# A nanobody on the helical face of a Vibrio HPt domain

The nanobody covers a surface built from several helices of an HPt domain-containing protein from Vibrio. Leucine, valine and methionine form a hydrophobic patch there, beside a stretch of small residues and a rim of polar and charged side chains.

Target: MDEFNLLQNDKIVSLSAQVGEEMMSALLDLFKQELQQYIGQVESIDINSQTREQIARTCHAIKGSAPSFGAILLTEKAAEMDGFYKQQRFSEFDQQCAGLLSILRRTVYKLEQLQQQLR

Starting nanobody: QVQLVESGGGLVRTGGSLRLSCAASGSEYSYYITKWYRQAPGLQREWIATIFPRGLVFYASSVEGRFTGSRENEETVYLYLNNLEPEDTAVYYCEVFELSTLKSYWGQGTQVTVSS

Computed backbone of the complex, before any changes:
Amino acid sequence: MDEFNLLQNDKIVSLSAQVGEEMMSALLDLFKQELQQYIGQVESIDINSQTREQIARTCHAIKGSAPSFGAILLTEKAAEMDGFYKQQRFSEFDQQCAGLLSILRRTVYKLEQLQQQLR
Amino acid sequence: QVQLVESGGGLVRTGGSLRLSCAASGSEYSYYITKWYRQAPGLQREWIATIFPRGLVFYASSVEGRFTGSRENEETVYLYLNNLEPEDTAVYYCEVFELSTLKSYWGQGTQVTVSS
Repeated sequence: MDEFNLLQNDKIVSLSAQVGEEMMSALLDLFKQELQQYIGQVESIDINSQTREQIARTCHAIKGSAPSFGAILLTEKAAEMDGFYKQQRFSEFDQQCAGLLSILRRTVYKLEQLQQQLR
Repeated sequence: QVQLVESGGGLVRTGGSLRLSCAASGSEYSYYITKWYRQAPGLQREWIATIFPRGLVFYASSVEGRFTGSRENEETVYLYLNNLEPEDTAVYYCEVFELSTLKSYWGQGTQVTVSS
């Protein structure tokens, strides 16, 4: 279940069919680079009011891009954290940061495996 | 539904420049591939540039070095047309492809006319 919702192959295949293999390869590289940047932002942070705002902006960006690639777990975690931030539920927000980081890392790993299969 | 506004066309002399824009709205989380095309009277539509969600740009060989695409933000892209020649006269169109829905939207087109 977790592996299926980490990166949905059917969504990737559908997108690839619409844009073509060359364009799809570039999109997957772009998405992976975005996630690697987000990992760096989340893992190196001491949580305070300024850094919570930065992580919340990262969650917003993930909500924009992740659905297009079928990254369901990542989308759901980002939406949950974005909700906690908007409601000023900062303790609950902070508690989710480790989970976000874990899902980000697992998603990047899955993308790398997918990219090798699509060669 | 995504709504498109194209602008920036007009009449210029050979060697002149124009900036075209394509603004897409109507989605809460905009994540688009935007493509520019042109069509001169009696000719087939020609792809000229593709602009990715985060601003990476690919160009047709016919315009590379003269035209520059850029992404201002998630909704708006520009196409800078430099060193224009009479054969660049055409209607220029943007196509916005929304990745999350796999749907394409087309602008109405903007006329570019290059006089000698």

Residues are numbered sequentially along each chain, without an antibody numbering scheme. Every structure and effect here is computed, and none has been measured. Each trial mutates the nanobody and is compared with the parent, the best design up to that point.

## Trial 1: S100→D

S100, in CDR3, hydrogen-bonds through its backbone to target K11 and S68. Aspartate here brings a large predicted loss and is not kept. The variant has no reliable binding pose, and the old contacts do not say why, since aspartate offers the same backbone groups.

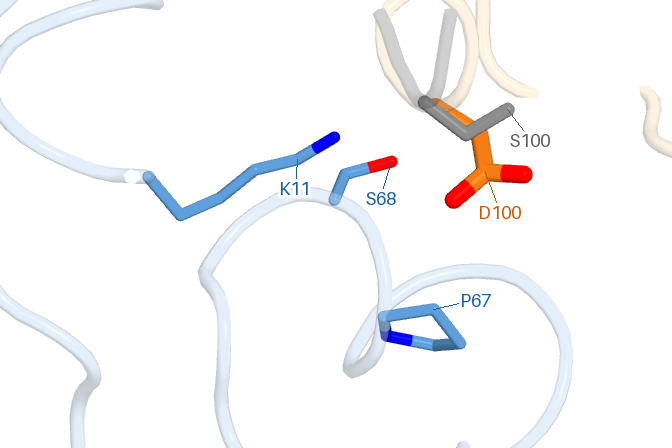
S100→D beside target K11, P67 and S68, with the old side chain in gray, the new one in orange and target residues in blue. Only one of the repeated predictions is pictured each time, with dashes for its possible hydrogen bonds; the text counts only contacts that most of the models share.

## Trial 2: E98→D

E98, also in CDR3, makes no lasting contact with the target. Shortening it is predicted to stabilize the complex, and D98 is carried forward. It stays clear of the target too, but binder Y31 leaves target G64, S68 and F69 to hydrogen-bond with E34, while binder R54 gains a bond to Q37. The effect is presumably indirect, perhaps through the shape of the loop.

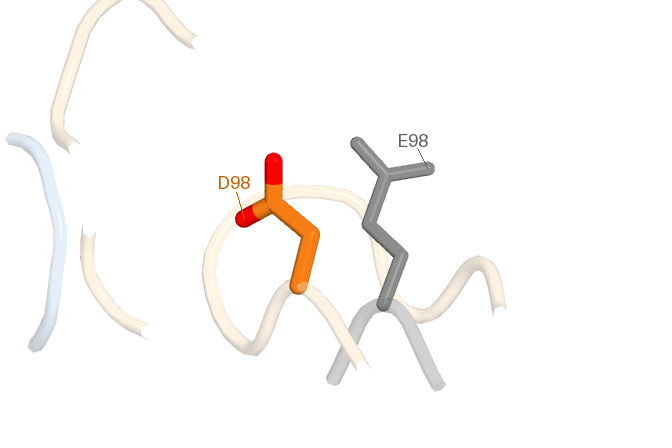
E98→D, with no target residue near enough to draw.

## Trial 3: T50→I

T50, in CDR2, only grazes target M23. The mutation gives a predicted loss, so threonine stays. Isoleucine does settle against M23, and binder E28 reaches target H60, but binder Y31 lets go of E34 and binder P53 of L30. The added hydrophobic contact may come at the expense of the fit elsewhere.

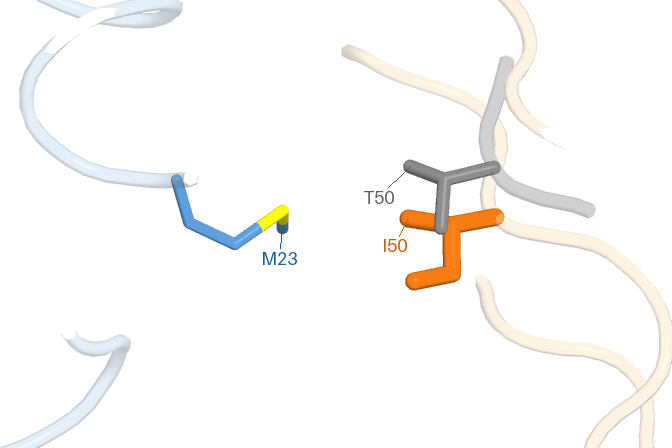
T50→I next to target M23.

## Trial 4: R54→Y + F97→L

In CDR2, R54 lies along target L30 and E34 and hydrogen-bonds to Q37. In CDR3, F97 rests on target Q18 and V19. The pair is predicted to destabilize the complex severely and is dropped. No dependable pose emerges. Removing a positive charge near E34 or a ring from V19 could each be costly, and this trial cannot separate them.

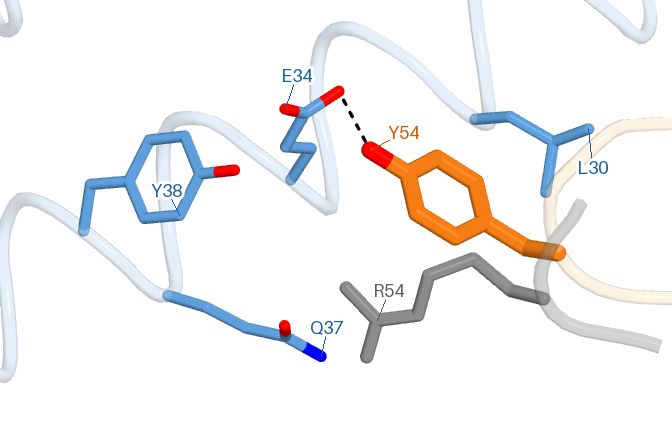
R54→Y with target L30, E34, Q37 and Y38.

## Trial 5: Y29→L

Y29, in CDR1, lies across target H60, K63 and G64. A large predicted loss follows, and the parent stands. Leucine finds no steady partner, and despite some new contacts elsewhere, binder I33 comes off target L27 and binder L99 loses its backbone bond to S68. Releasing this edge of the site probably unsettles the center as well.

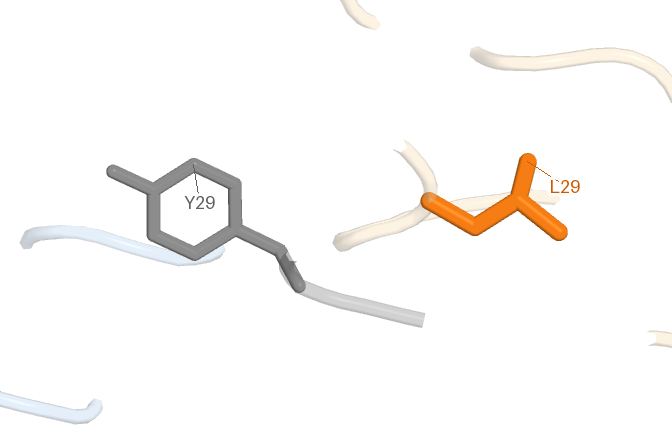
Y29→L, with the old binder laid onto the new pose and no target residue in drawing range.

## Trial 6: F52→W + L99→E

F52, in CDR2, covers target M23, A26, L27 and L30. L99, in CDR3, touches target L27 and bonds to S68 through its backbone. Together the mutations cause a heavy predicted loss and are discarded. The model cannot place the variant with confidence. Extra bulk and a new charge arrive at the same hydrophobic patch, and either might be responsible.

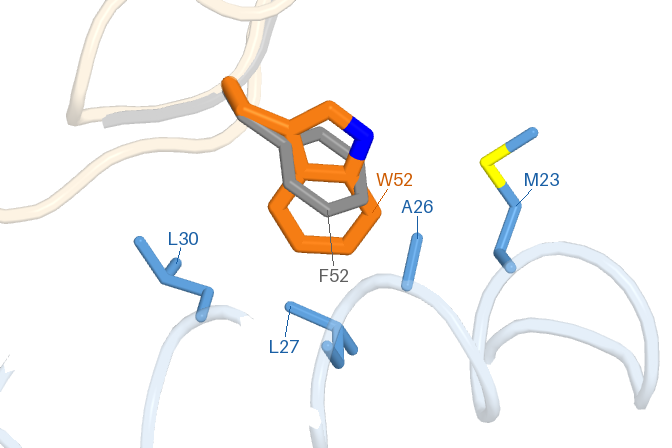
F52→W, laid onto the parent's pose, with target M23, A26, L27 and L30.

## Trial 7: L56→R

L56, in CDR2, has no consistent target partner. Arginine yields a predicted gain and joins D98 in the parent. It just brushes target D29, so a loose electrostatic attraction is plausible, though no salt bridge appears. Replacing an unused hydrophobic side chain with a polar one may also help.

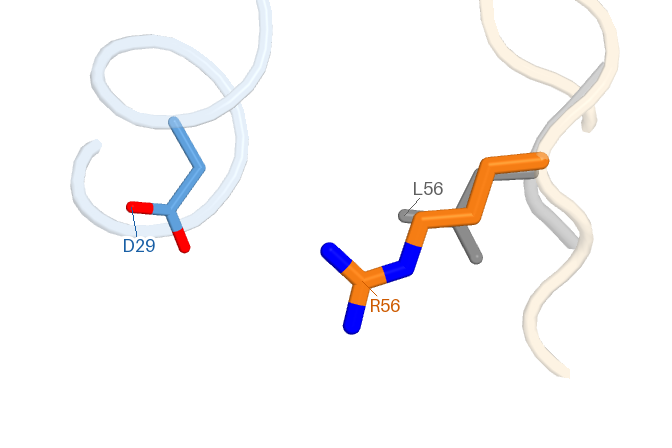
L56→R near target D29.

## Trial 8: L99→Y + S100→R

Binder L99 contacts target L27 and makes a backbone bond to S68, while binder S100 now sits against G64. Enlarging both is predicted to destabilize the complex greatly, and neither is kept. Tyrosine reaches target L27, L30 and F69, and arginine meets G64 and S65. But the pose shifts, and binder Y29 loses H60, K63 and G64. The bulkier CDR3 seems to gain its contacts by displacing CDR1.

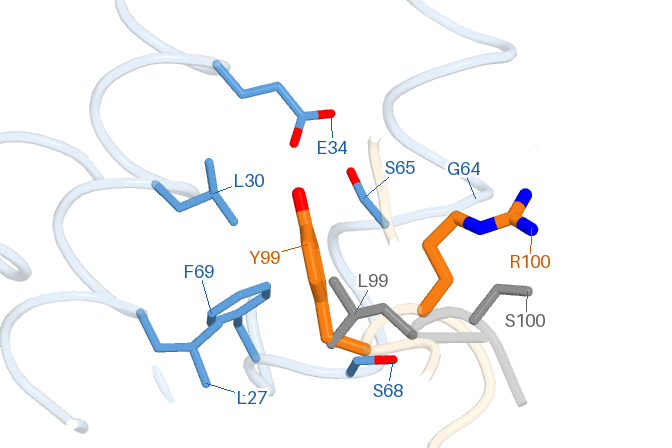
L99→Y + S100→R among target L27, L30, E34, G64, S65, S68 and F69.

## Trial 9: P53→V

P53, in CDR2, leans on target L30. With valine the predicted loss is large, so proline remains. There is no trustworthy pose to inspect. Valine is hydrophobic too, which suggests that proline matters for shaping the backbone between binder F52 and R54.

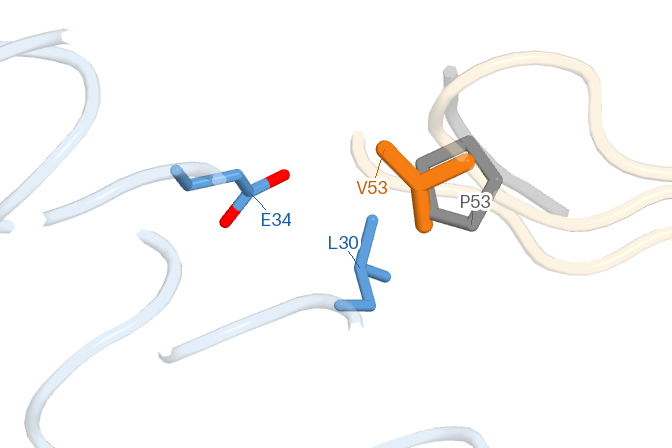
P53→V, laid onto the parent's pose, with target L30 and E34.

## Trial 10: Y29→T

Binder Y29 still spans target H60, K63 and G64. Threonine leaves predicted stability about the same and is not adopted. It touches target G64 and P67, while binder Y31 moves from E34 back to G64, S68 and F69. A ring is apparently dispensable here. Threonine may fare better than leucine did because it keeps hold of this edge.

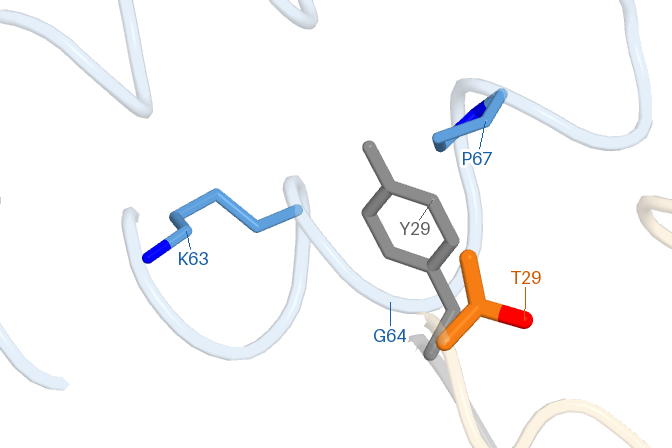
Y29→T, with the old binder laid onto the new pose, beside target K63, G64 and P67.

## Trial 11: F58→K

F58, in CDR2, rests against target A26. Lysine is predicted to stabilize the complex and is retained alongside R56 and D98. It makes no steady contact itself. Binder Y31 trades target E34 for G64 and S68, and binder Y29 trades H60 for P67. Losing the peripheral ring may let the nanobody sit better, but the contacts give no clear cause.

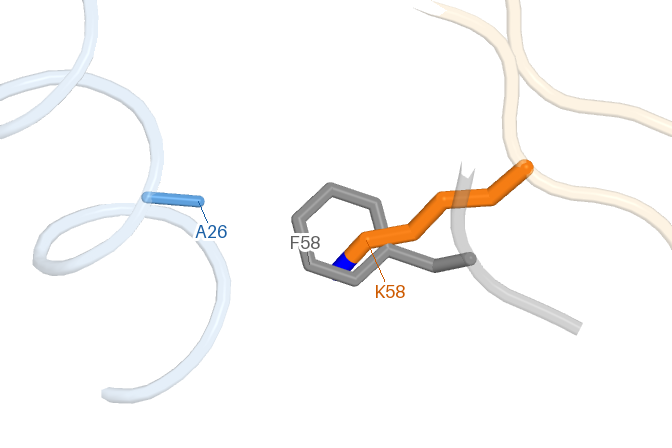
F58→K next to target A26.

## Trial 12: L102→I

L102, in CDR3, lies against target S14, L15 and Q18. Predicted stability is essentially unchanged, and the parent keeps leucine. Isoleucine meets the same residues, and binder F97 picks up L15. This spot seems indifferent to where the side chain branches.

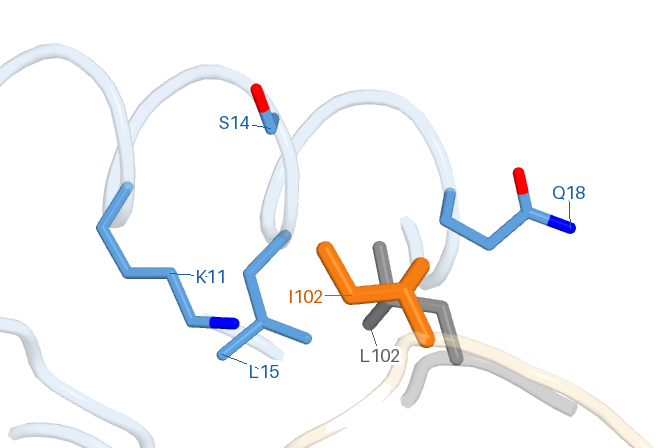
L102→I with target K11, S14, L15 and Q18.

## Trial 13: F52→W

Binder F52 now contacts target M23, L27 and L30. On its own, tryptophan produces a large predicted loss and is rejected. Again no credible pose forms. Since both residues are aromatic, the likely problem is fitting the wider indole into the space the phenyl ring occupies.

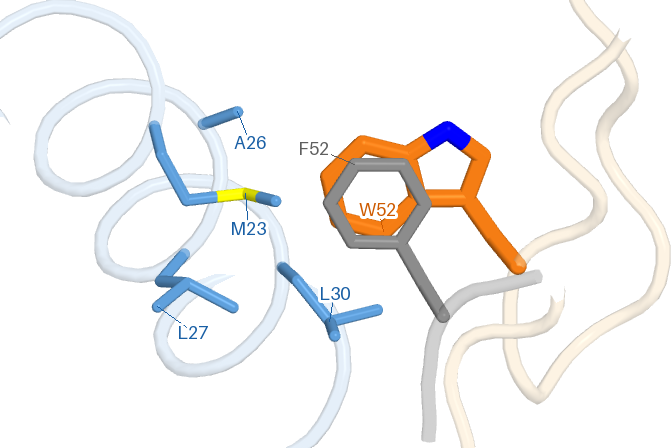
F52→W against target M23, A26, L27 and L30.

## Trial 14: Y31→F

Y31, in CDR1, lies over target G64, S65, S68 and F69. Removing its hydroxyl is predicted to destabilize the complex sharply, so tyrosine stays. Phenylalanine keeps S65, S68 and F69 but loses G64, and binder R56 slips off target L30. The hydroxyl may help seat the ring, although it makes no evident hydrogen bond to the target in this parent.

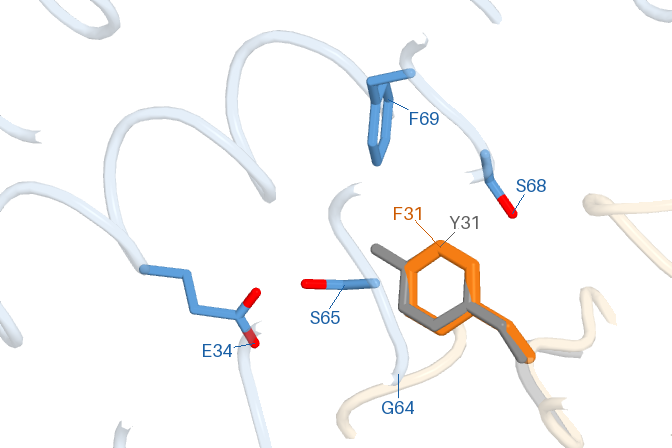
Y31→F with target E34, G64, S65, S68 and F69.

## Trial 15: L99→E

Binder L99 nestles against target L15 and L27. Glutamate alone incurs a large predicted loss and goes no further. The pose becomes uncertain, probably because a carboxylate would have to shed its water among leucines. Each mutation from trial 6 has now proved damaging by itself in the predictions.

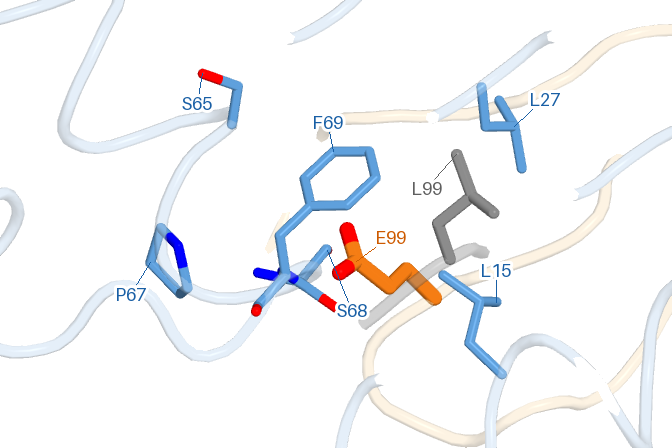
L99→E, laid onto the parent's pose, with target L15, L27, S65, P67, S68 and F69.

## Trial 16: I33→F + L102→G

I33, in CDR1, touches target M23 and L27, and binder L102 touches S14, L15 and Q18. The result is a predicted gain, and both mutations enter the parent. F33 keeps the old contacts and extends to V19, while G102 hydrogen-bonds to Q18 through its backbone. Binder E28 and Y29 also engage target H60. Fuller hydrophobic packing and a closer CDR3 backbone could both contribute, but neither mutation is tested alone.

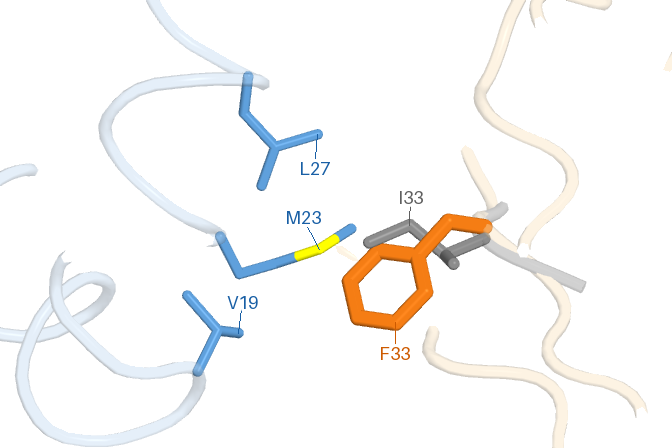
I33→F with target V19, M23 and L27.

## Trial 17: Y31→R

Binder Y31 again covers target G64, S65, S68 and F69. Arginine leads to a steep predicted loss and is set aside. No convincing pose results, even with target E34 nearby. Taken with Y31→F, this suggests the site wants both the flat ring and its uncharged polar tip.

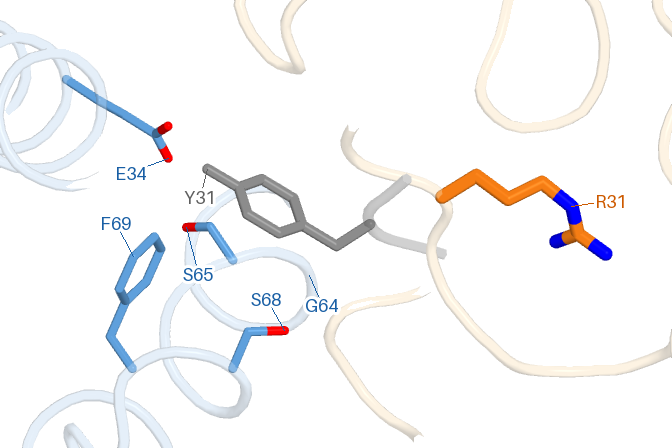
Y31→R, laid onto the parent's pose, with target E34, G64, S65, S68 and F69.

## Trial 18: F97→L

Binder F97 presses on target L15 and V19. Leucine is predicted to destabilize the complex substantially, and phenylalanine is kept. The smaller side chain only skims Q18 and V19, and a new contact between binder P53 and target L27 does not compensate. Leucine probably lacks the reach. It could account for the loss in trial 4, leaving the effect of R54→Y unknown.

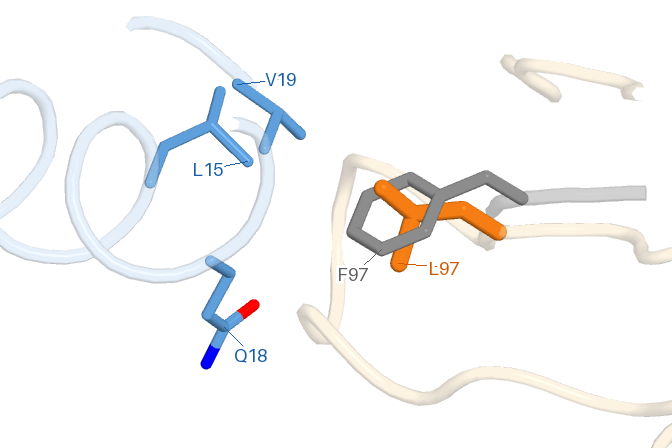
F97→L beside target L15, Q18 and V19.

## Trial 19: F52→D + F97→H

Binder F52 covers target M23, A26, L27 and L30, and binder F97 covers L15 and V19. The predicted loss is large, and the parent is unchanged. The variant cannot be placed reliably. Both mutations put polar groups against hydrophobic surface, a likely cause, though their shares cannot be separated.

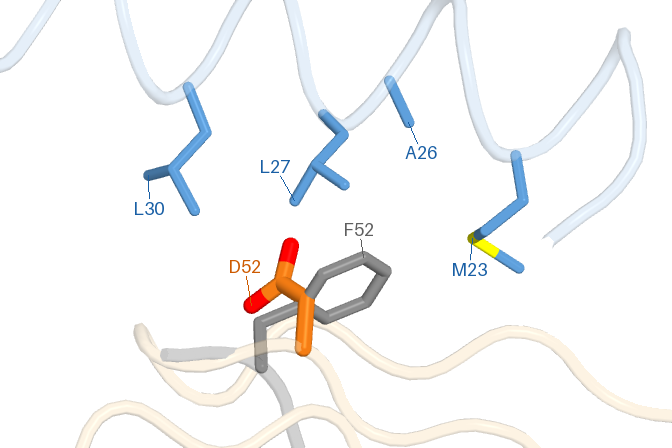
F52→D with target M23, A26, L27 and L30.

## The final design

The best design is the one from trial 16, carrying I33→F + L56→R + F58→K + E98→D + L102→G. It shows a large predicted gain over the start, and its interface is modelled with confidence.

Final nanobody: QVQLVESGGGLVRTGGSLRLSCAASGSEYSYYFTKWYRQAPGLQREWIATIFPRGRVKYASSVEGRFTGSRENEETVYLYLNNLEPEDTAVYYCEVFDLSTGKSYWGQGTQVTVSS

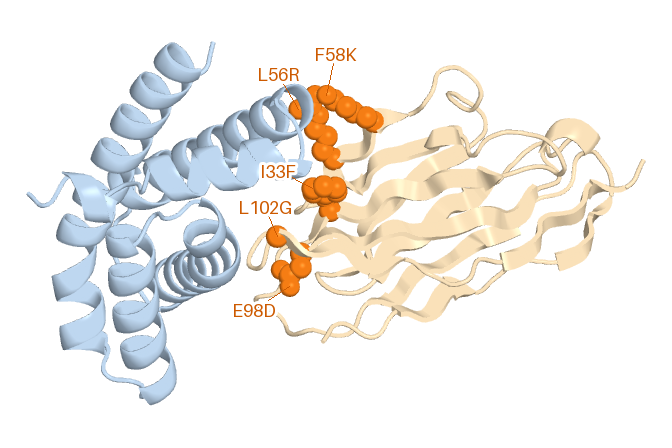
The final complex, with the target in pale blue, the nanobody in pale orange and side chains that differ from the start as orange spheres.

## What this target wants from a binder

The predictions favor close-fitting hydrophobic side chains over target L15, V19, M23, L27 and L30. The binder supplies phenylalanine at 52 and 97 and leucine at 99, with P53 probably shaping CDR2. Phenylalanine at 33 is favored together with glycine at 102.

Over target G64, S65, S68 and F69, they favor tyrosine at binder position 31. Position 29 accepts threonine or tyrosine, the latter hydrogen-bonding to target H60, K63 and K86 in the final model. Around the rim, binder R54 forms a salt bridge with target E34, and the backbones of S100 and G102 bond to target S68 and Q18. R56, K58 and D98 bring predicted gains with little or no direct contact.

The predictions argue against charge on the hydrophobic patch, tryptophan at binder position 52, leucine at 29 or 97, phenylalanine or arginine at 31, valine at 53 and aspartate at 100. They also disfavor isoleucine at 50 and enlarging 99 and 100 together, where new contacts form but existing ones are lost.